Designing a nanobody against a Phytophthora parasitica RxLR effector

The target was an RxLR effector protein from the plant pathogen Phytophthora parasitica, or possibly one domain of it. The site lay on helices and combined nonpolar side chains with several positively charged ones.

Target sequence: MARADAFNKKAELLAKHQTWIAKGMSVDDAFNAYKLQNKGRAIFGSDDVVDWAKFVKIEAGKENVGVKVLESLQKQYSDVVLARMIQSATTSSNPRVSKLATKVQTAQFTKWKNNLVGLKDVKKNLKAQVDAEAWSTVNRDLVKAYEIFRAS

Starting nanobody sequence: QVQLQESGGGLVQAGGSLRLSCAASGRISDIKVAGWYRQAPGKERELVATILHYGSTLYADSVRGRFTIARDNAKNTVYLQMNSLNPEDTAVYYCNALARESGSTPYSLYWGQGTQVTVSS

This is the structural model for those sequences.
Amino acid sequence: MARADAFNKKAELLAKHQTWIAKGMSVDDAFNAYKLQNKGRAIFGSDDVVDWAKFVKIEAGKENVGVKVLESLQKQYSDVVLARMIQSATTSSNPRVSKLATKVQTAQFTKWKNNLVGLKDVKKNLKAQVDAEAWSTVNRDLVKAYEIFRAS
Amino acid sequence: QVQLQESGGGLVQAGGSLRLSCAASGRISDIKVAGWYRQAPGKERELVATILHYGSTLYADSVRGRFTIARDNAKNTVYLQMNSLNPEDTAVYYCNALARESGSTPYSLYWGQGTQVTVSS
């Protein structure tokens, strides 16, 4: 019963995404079709972001999900705002969201490392934020996550 | 226009095996998604198995462990290996694919015309 319902939902989602690709929809078109541009800072709180990532997986391939999602989100958010949103999403109680967020973070950190962005640069960009509580928690965790990534 | 053509159907005894093939009649450069559906008399068409271009598969619970979907990228051909067949597997089997003719053309959904599989008790 529950497994058959889960299969039916996966099959319906797959059929929708196939139809969208056959209509010529891009990753960004699917983003808009899920109305993710209306979610603001709460985008990773929506199940629709996971469904959109499944579209990206079909369209661009499993290995490219993090990079393609990042590229699309960078059209909507500044780099540091996005980094904070992603860091918060990595600890989501929804494992599908946290897994997606981790892939996107890896893509962003890879771009930073390749562009010689250091820890001091990240800290400087974060100091432009006025949210002192977010600085003490999310910003600290973000800086630590990038420090670990660069050492690996 | 590209048309998908199924082959490999037929009559088989319960417990037997069949291998269905789905090939394009025209030129296809790549396939993003391919699948097998079936429709028994008086029933709605249902998804049996699907394979994505990066190798992930999805199977209906009624066929899991008995059926295997695979593709031959060199031939742009999709197969359905059906083992341990039972009479409830009797249906017309259809393949479909989300594919394009060349790297510069849009993807389209293509359907085959179907192949009959009949499993006798």

Residues are numbered sequentially along each chain, not by an antibody scheme. Every structure and every effect on binding described here came from computation rather than experiment.

In the starting model, the binder's L47, L58 and A60 gathered around target F7, and its T50 lay against target L14. In CDR1, K32 hydrogen bonded to the backbone of target E59, and V33 met target Q18. CDR2 residues L52, H53 and Y54 faced target K57, I58 and K62, while CDR3 residues L98, Y107 and L109 covered target Q18, I21 and A22. Each step made changes to the template, meaning the best design so far, and was compared with it.

1. With K32->V/Y54->Q/L58->I/L109->I, predicted binding was much weaker, and the starting design remained the template. The variant could not be placed on the target with confidence, so only the old contacts were known. Binder K32 had bonded to target E59, and Y54 had rested against target K57 and K62. Binder L58 had covered target F7 and K10, and L109 had met target Q18 and A22. Losing a long side chain, losing a ring or altering the branching of either leucine might have been responsible.

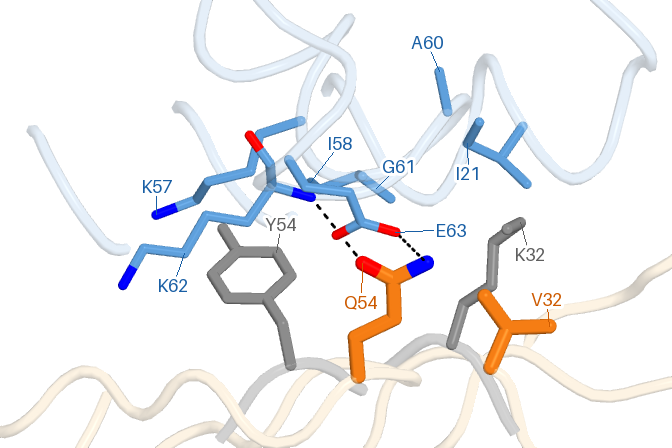
Binder changes Y54->Q/K32->V near target I21, K57, I58 and K62, with old side chains in gray, new ones in orange and target residues in blue. The close-ups each come from a single predicted structure, whose polar contacts are dashed; the description keeps to bonds found in a majority of the models.

2. The single change L98->S lowered predicted affinity sharply and was discarded. In the template, this CDR3 leucine packed against target Q18, I21 and A22, neighbors on one face of a helix. The serine variant gave no reliable model of the complex. A small polar side chain probably could not cover this largely nonpolar patch as leucine had.

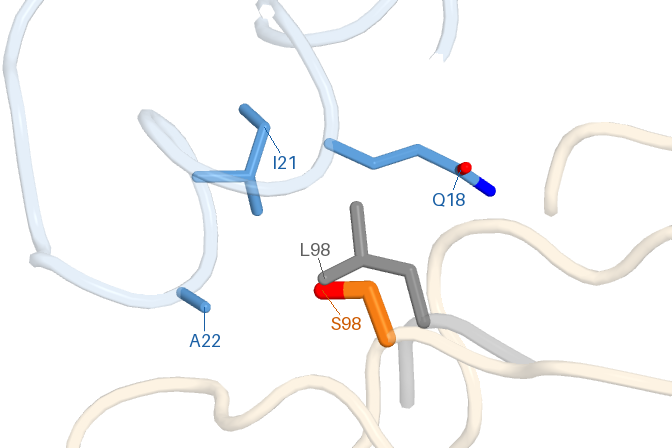
The binder's L98->S change beside target Q18, I21 and A22.

3. T50->L/L58->M/Y59->I/L98->T was expected to reduce affinity greatly, and the template was kept. Binder T50 had contacted target L14, and L58 had lain across target F7 and K10, whereas Y59 only grazed F7. No dependable structure showed what their replacements did. In light of step 2, putting another small polar residue at binder position 98 was a plausible cause, although the other changes could have contributed.

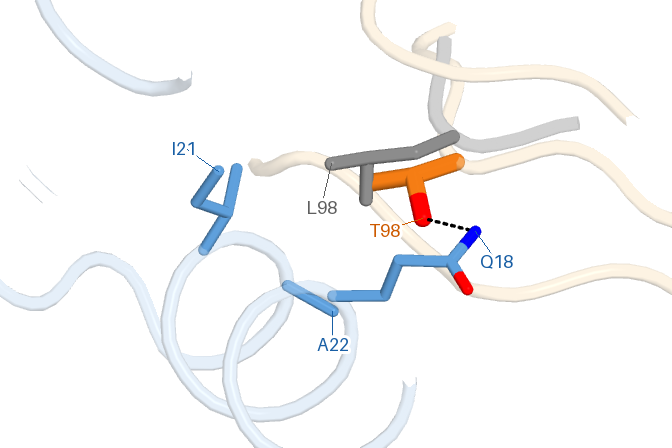
Binder change L98->T, shown with target Q18, I21 and A22.

4. After Y54->R, predicted binding was far weaker, and the change was dropped. The binder's tyrosine had packed against target K57 and K62, but the arginine variant had no convincing bound orientation. An aromatic ring can lie along the hydrocarbon stems of lysines without opposing their charge. Arginine removed that ring and added a positive charge beside them, and either effect might explain the loss.

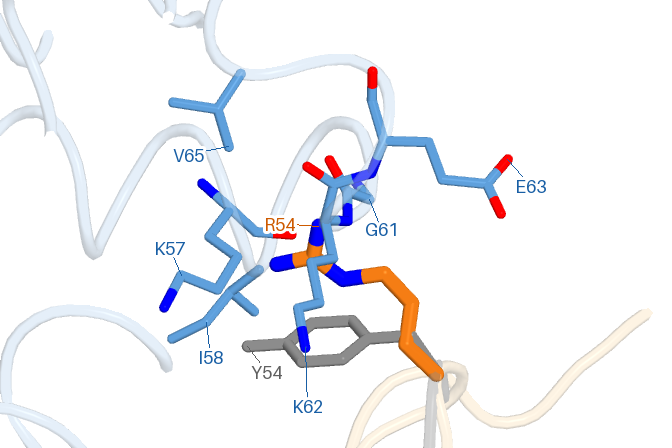
Binder change Y54->R near target K57, I58 and K62, with the variant laid onto the earlier design's pose.

5. K32->L gave much lower predicted affinity and was not kept. The binder's lysine had both packed against target E59 and hydrogen bonded to its backbone. The variant's placement was too uncertain to yield new contacts. Leucine is shorter and its side chain cannot donate a hydrogen bond, which suggested that nonpolar bulk was a poor substitute for the reach and charged tip of lysine.

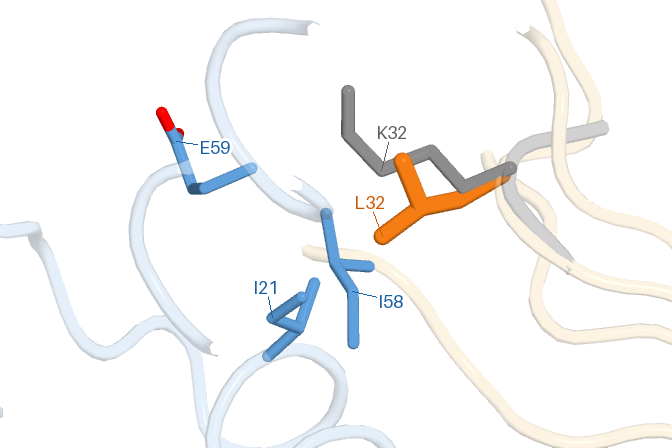
Binder change K32->L near target I21, I58 and E59, with the variant superimposed on the earlier design's pose.

6. With H53->S/Y54->W/S56->D/Y107->S, predicted binding was stronger, and all four changes entered the template. Binder W54 kept the contacts with target K57 and K62 and also reached I58, while binder V33 gained packing against target L14. Other contacts were given up. Binder S53 lacked the histidine's hydrogen bond to the backbone of target I58, and S107 only brushed target I21 and A22, where tyrosine had packed against I21. Binder L52 no longer packed against target I58, nor binder K32 against target E59, although the lysine's hydrogen bond survived. Binder position 56 made no lasting contact before or after. The broader ring of tryptophan, spanning an isoleucine and two lysines, was a reasonable explanation for the gain, but no variant tested it alone.

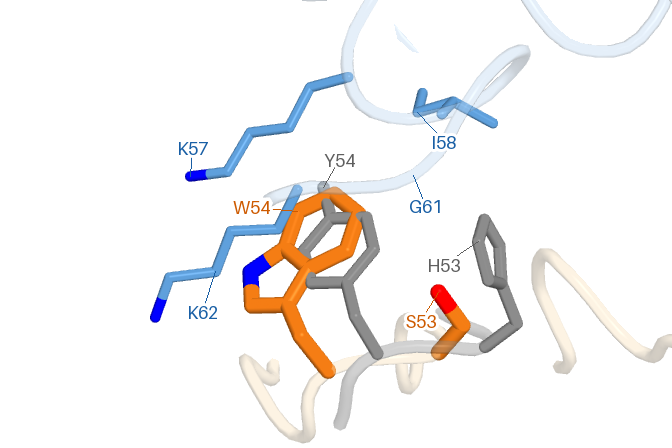
The binder's Y54->W/H53->S changes with target K57, I58, G61 and K62.

7. P106->L left predicted affinity about the same, so the template retained proline. That CDR3 residue had made no persistent contact, and leucine only just reached target G24. Elsewhere, binder L47 lost its packing against target A11. Position 106 of the binder appeared to lie too near the edge of the interface for leucine to bury much surface.

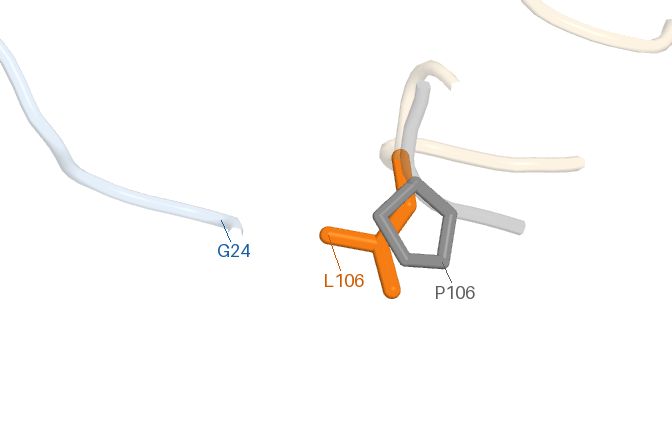
Binder change P106->L next to target G24.

8. For L52->G/L98->I/S107->D/L109->Y, predicted affinity was far lower, and none of the changes was carried forward. No trustworthy complex emerged. In the template, binder L52 was in light contact with target L14, and binder S107 and L109 skimmed the helix bearing target Q18, I21 and A22. Of the four residues, only L98 was firmly packed. Isoleucine, which branches closer to the backbone, may have fitted that helix less well. A flexible glycine, a new negative charge or a bulky tyrosine could also have done harm.

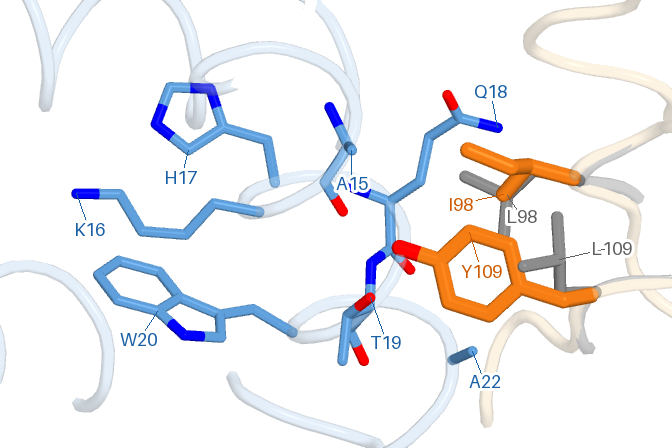
Binder changes L98->I/L109->Y near target residues including A15, Q18, T19 and A22, with the variant laid onto the earlier design's pose.

9. The combination L52->I/L58->I/L98->Y/S107->I made predicted binding much weaker and was set aside. It replaced two well-packed binder leucines, L58 on target F7, K10 and A11, and L98 on target Q18, I21 and A22. The other two positions had made only glancing contacts, and the variant's binding mode was unresolved. All the new side chains offered substantial nonpolar surface, so a mismatch of shape seemed likely, though it could not be traced to one position.

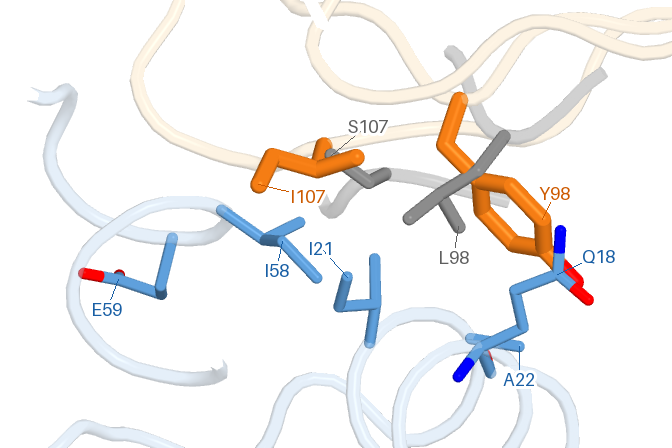
Binder changes L98->Y/S107->I with target Q18, I21, A22, I58 and E59.

10. K32->Y/V33->I/L98->A/S107->V was expected to reduce affinity by a large margin, leaving the template as it was. The new contacts could not be modelled reliably. This step removed the binder lysine that bonded to target E59 and the leucine that covered target Q18, I21 and A22, and replacing either alone had already been costly. Those losses may have been enough, so little could be learned about enlarging binder V33 against target L14 and Q18, or about valine at the binder's peripheral position 107.

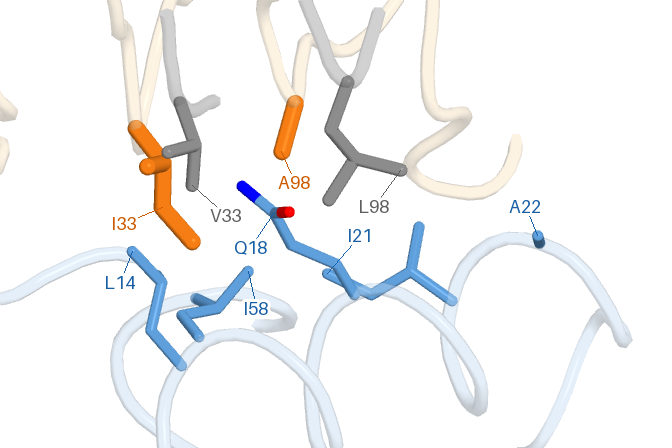
The binder's V33->I/L98->A changes beside target L14, Q18, I21, A22 and I58.

11. Following L109->N, predicted binding was essentially unchanged, and the template kept leucine. In place of a light touch on target Q18 and A22, the asparagine formed a hydrogen bond to Q18, and binder N96 gained one to the same residue. Polar groups must give up bonds to water in order to pair at an interface, which may be why the new bonds brought no net benefit.

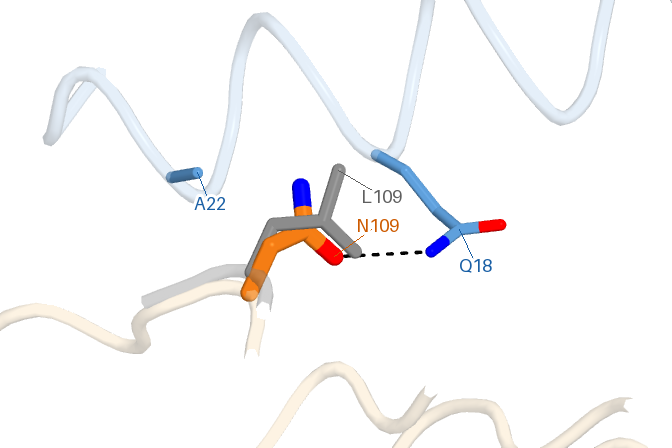
Binder change L109->N with target Q18 and A22.

12. Y59->M had no appreciable effect on predicted affinity and was not adopted. Methionine, like the CDR2 tyrosine it replaced, made only marginal contact with target F7, which suggested that the ring had contributed little. Binder L47 lost its packing against target A11, as in step 7, again without evident cost.

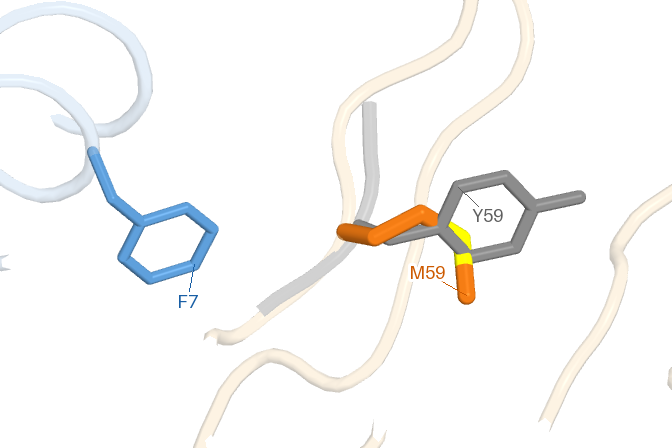
The binder's Y59->M change near target F7.

13. With K32->R/T50->S/L52->E/Y59->D, predicted affinity was much lower, and the template stood. The new polar contacts looked attractive: binder R32 hydrogen bonded to the backbone of target I58 as well as E59, and binder E52 formed a salt bridge with target K57, where leucine had grazed target L14. Binder L109 also gained packing against target Q18, and D59 stayed at the fringe of target F7. However, binder S50 kept little of the threonine's contact with target L14, binder W54 lost target I58, and binder L98 lost target A22. The lost nonpolar packing may have outweighed the added bonds, but no single change could be blamed.

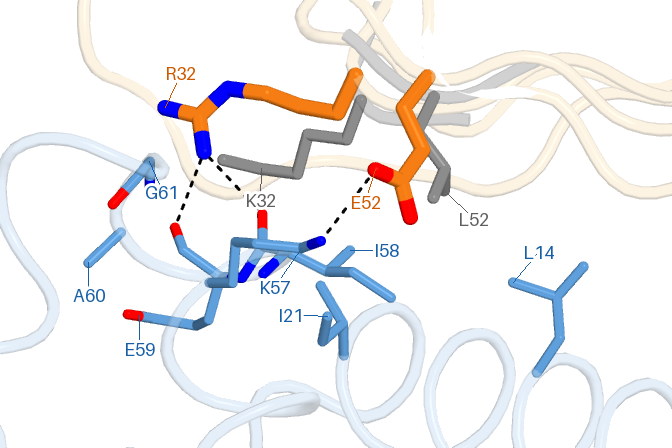
Binder changes K32->R/L52->E among target L14, I21, K57, I58 and E59.

14. The change Y59->H produced about the same predicted binding as the template, which kept its tyrosine. Histidine likewise only brushed target F7, while binder framework residue R64 gained packing against target R3. Together with step 12, this suggested that binder position 59 tolerated quite different side chains because it was scarcely engaged.

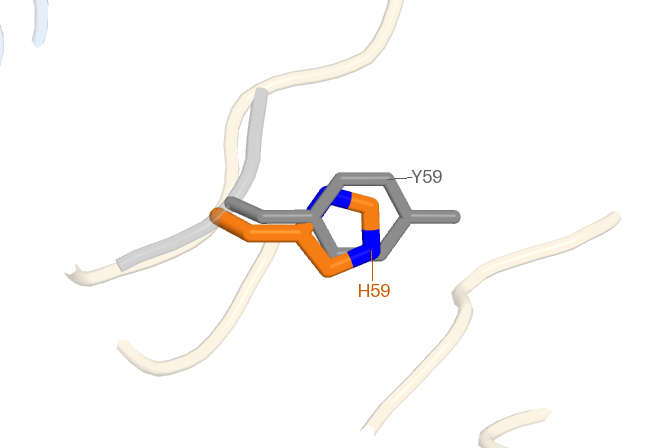
Binder change Y59->H, with no target residue close enough to be drawn.

15. L52->F was expected to enhance affinity, and the variant became the template. Whereas leucine had made slight contact with target L14, phenylalanine packed against target L14, K54 and I58. In addition, binder W54 gained contact with target K54, and binder L109 settled against target Q18. Because the change was made alone, the improvement could be assigned to it. The larger, flat side chain probably filled space that leucine had left open between two nonpolar target residues and a lysine stem.

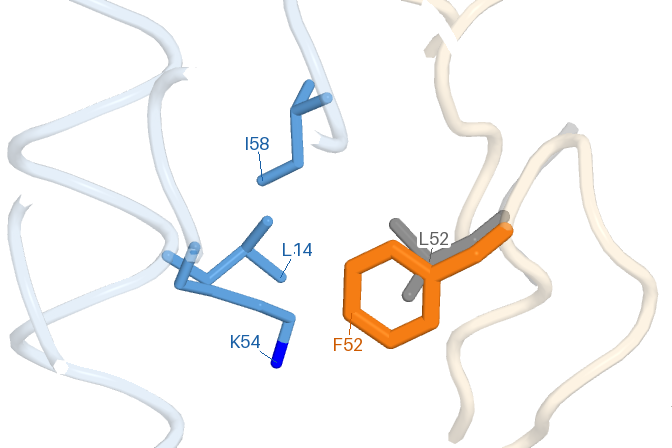
The binder's L52->F change with target L14, K54 and I58.

The best design was that of step 15, which differed from the start by L52->F/H53->S/Y54->W/S56->D/Y107->S. Its predicted binding was far stronger than that of the starting nanobody, and its interface was modelled with confidence.

Final nanobody sequence: QVQLQESGGGLVQAGGSLRLSCAASGRISDIKVAGWYRQAPGKERELVATIFSWGDTLYADSVRGRFTIARDNAKNTVYLQMNSLNPEDTAVYYCNALARESGSTPSSLYWGQGTQVTVSS

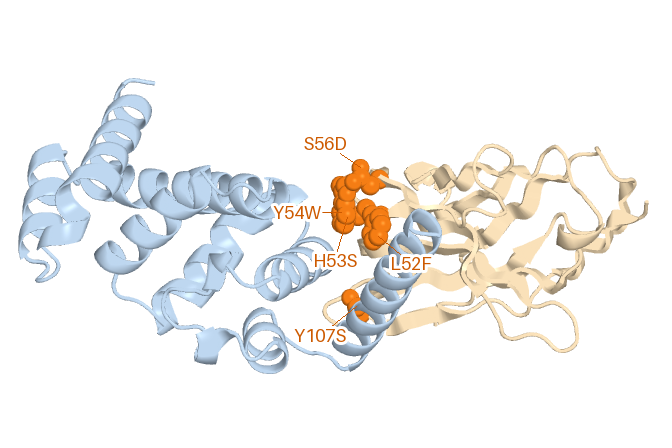
The whole final complex, with the target in pale blue, the binder in pale orange and the side chains that differ from the start as orange spheres.

For this target, the predictions favored close packing on the helices, with aromatic side chains at binder positions 52 and 54. Phenylalanine at 52 bridged target L14, K54 and I58. Tryptophan at 54 spread over target K54, K57, I58 and K62, although its benefit was seen only alongside other changes. The predictions also favored keeping binder L98 against target Q18, I21 and A22, and binder K32 at the backbone of target E59. Every variant that replaced either fared much worse, though only L98->S and K32->L were tested alone.

Binder V33 and T50 supported the interface at target L14, as did binder L47, L58 and A60 around target F7 and binder D61 at target R3 and A4, but their individual requirements were not established. Binder positions 59, 106 and 109 accepted the single changes tried without gain. The predictions argued against a small polar residue at binder position 98, a leucine in place of the lysine at 32, and an arginine at 54 facing the target's lysines. They also suggested avoiding new hydrogen bonds or salt bridges that come at the expense of nonpolar packing.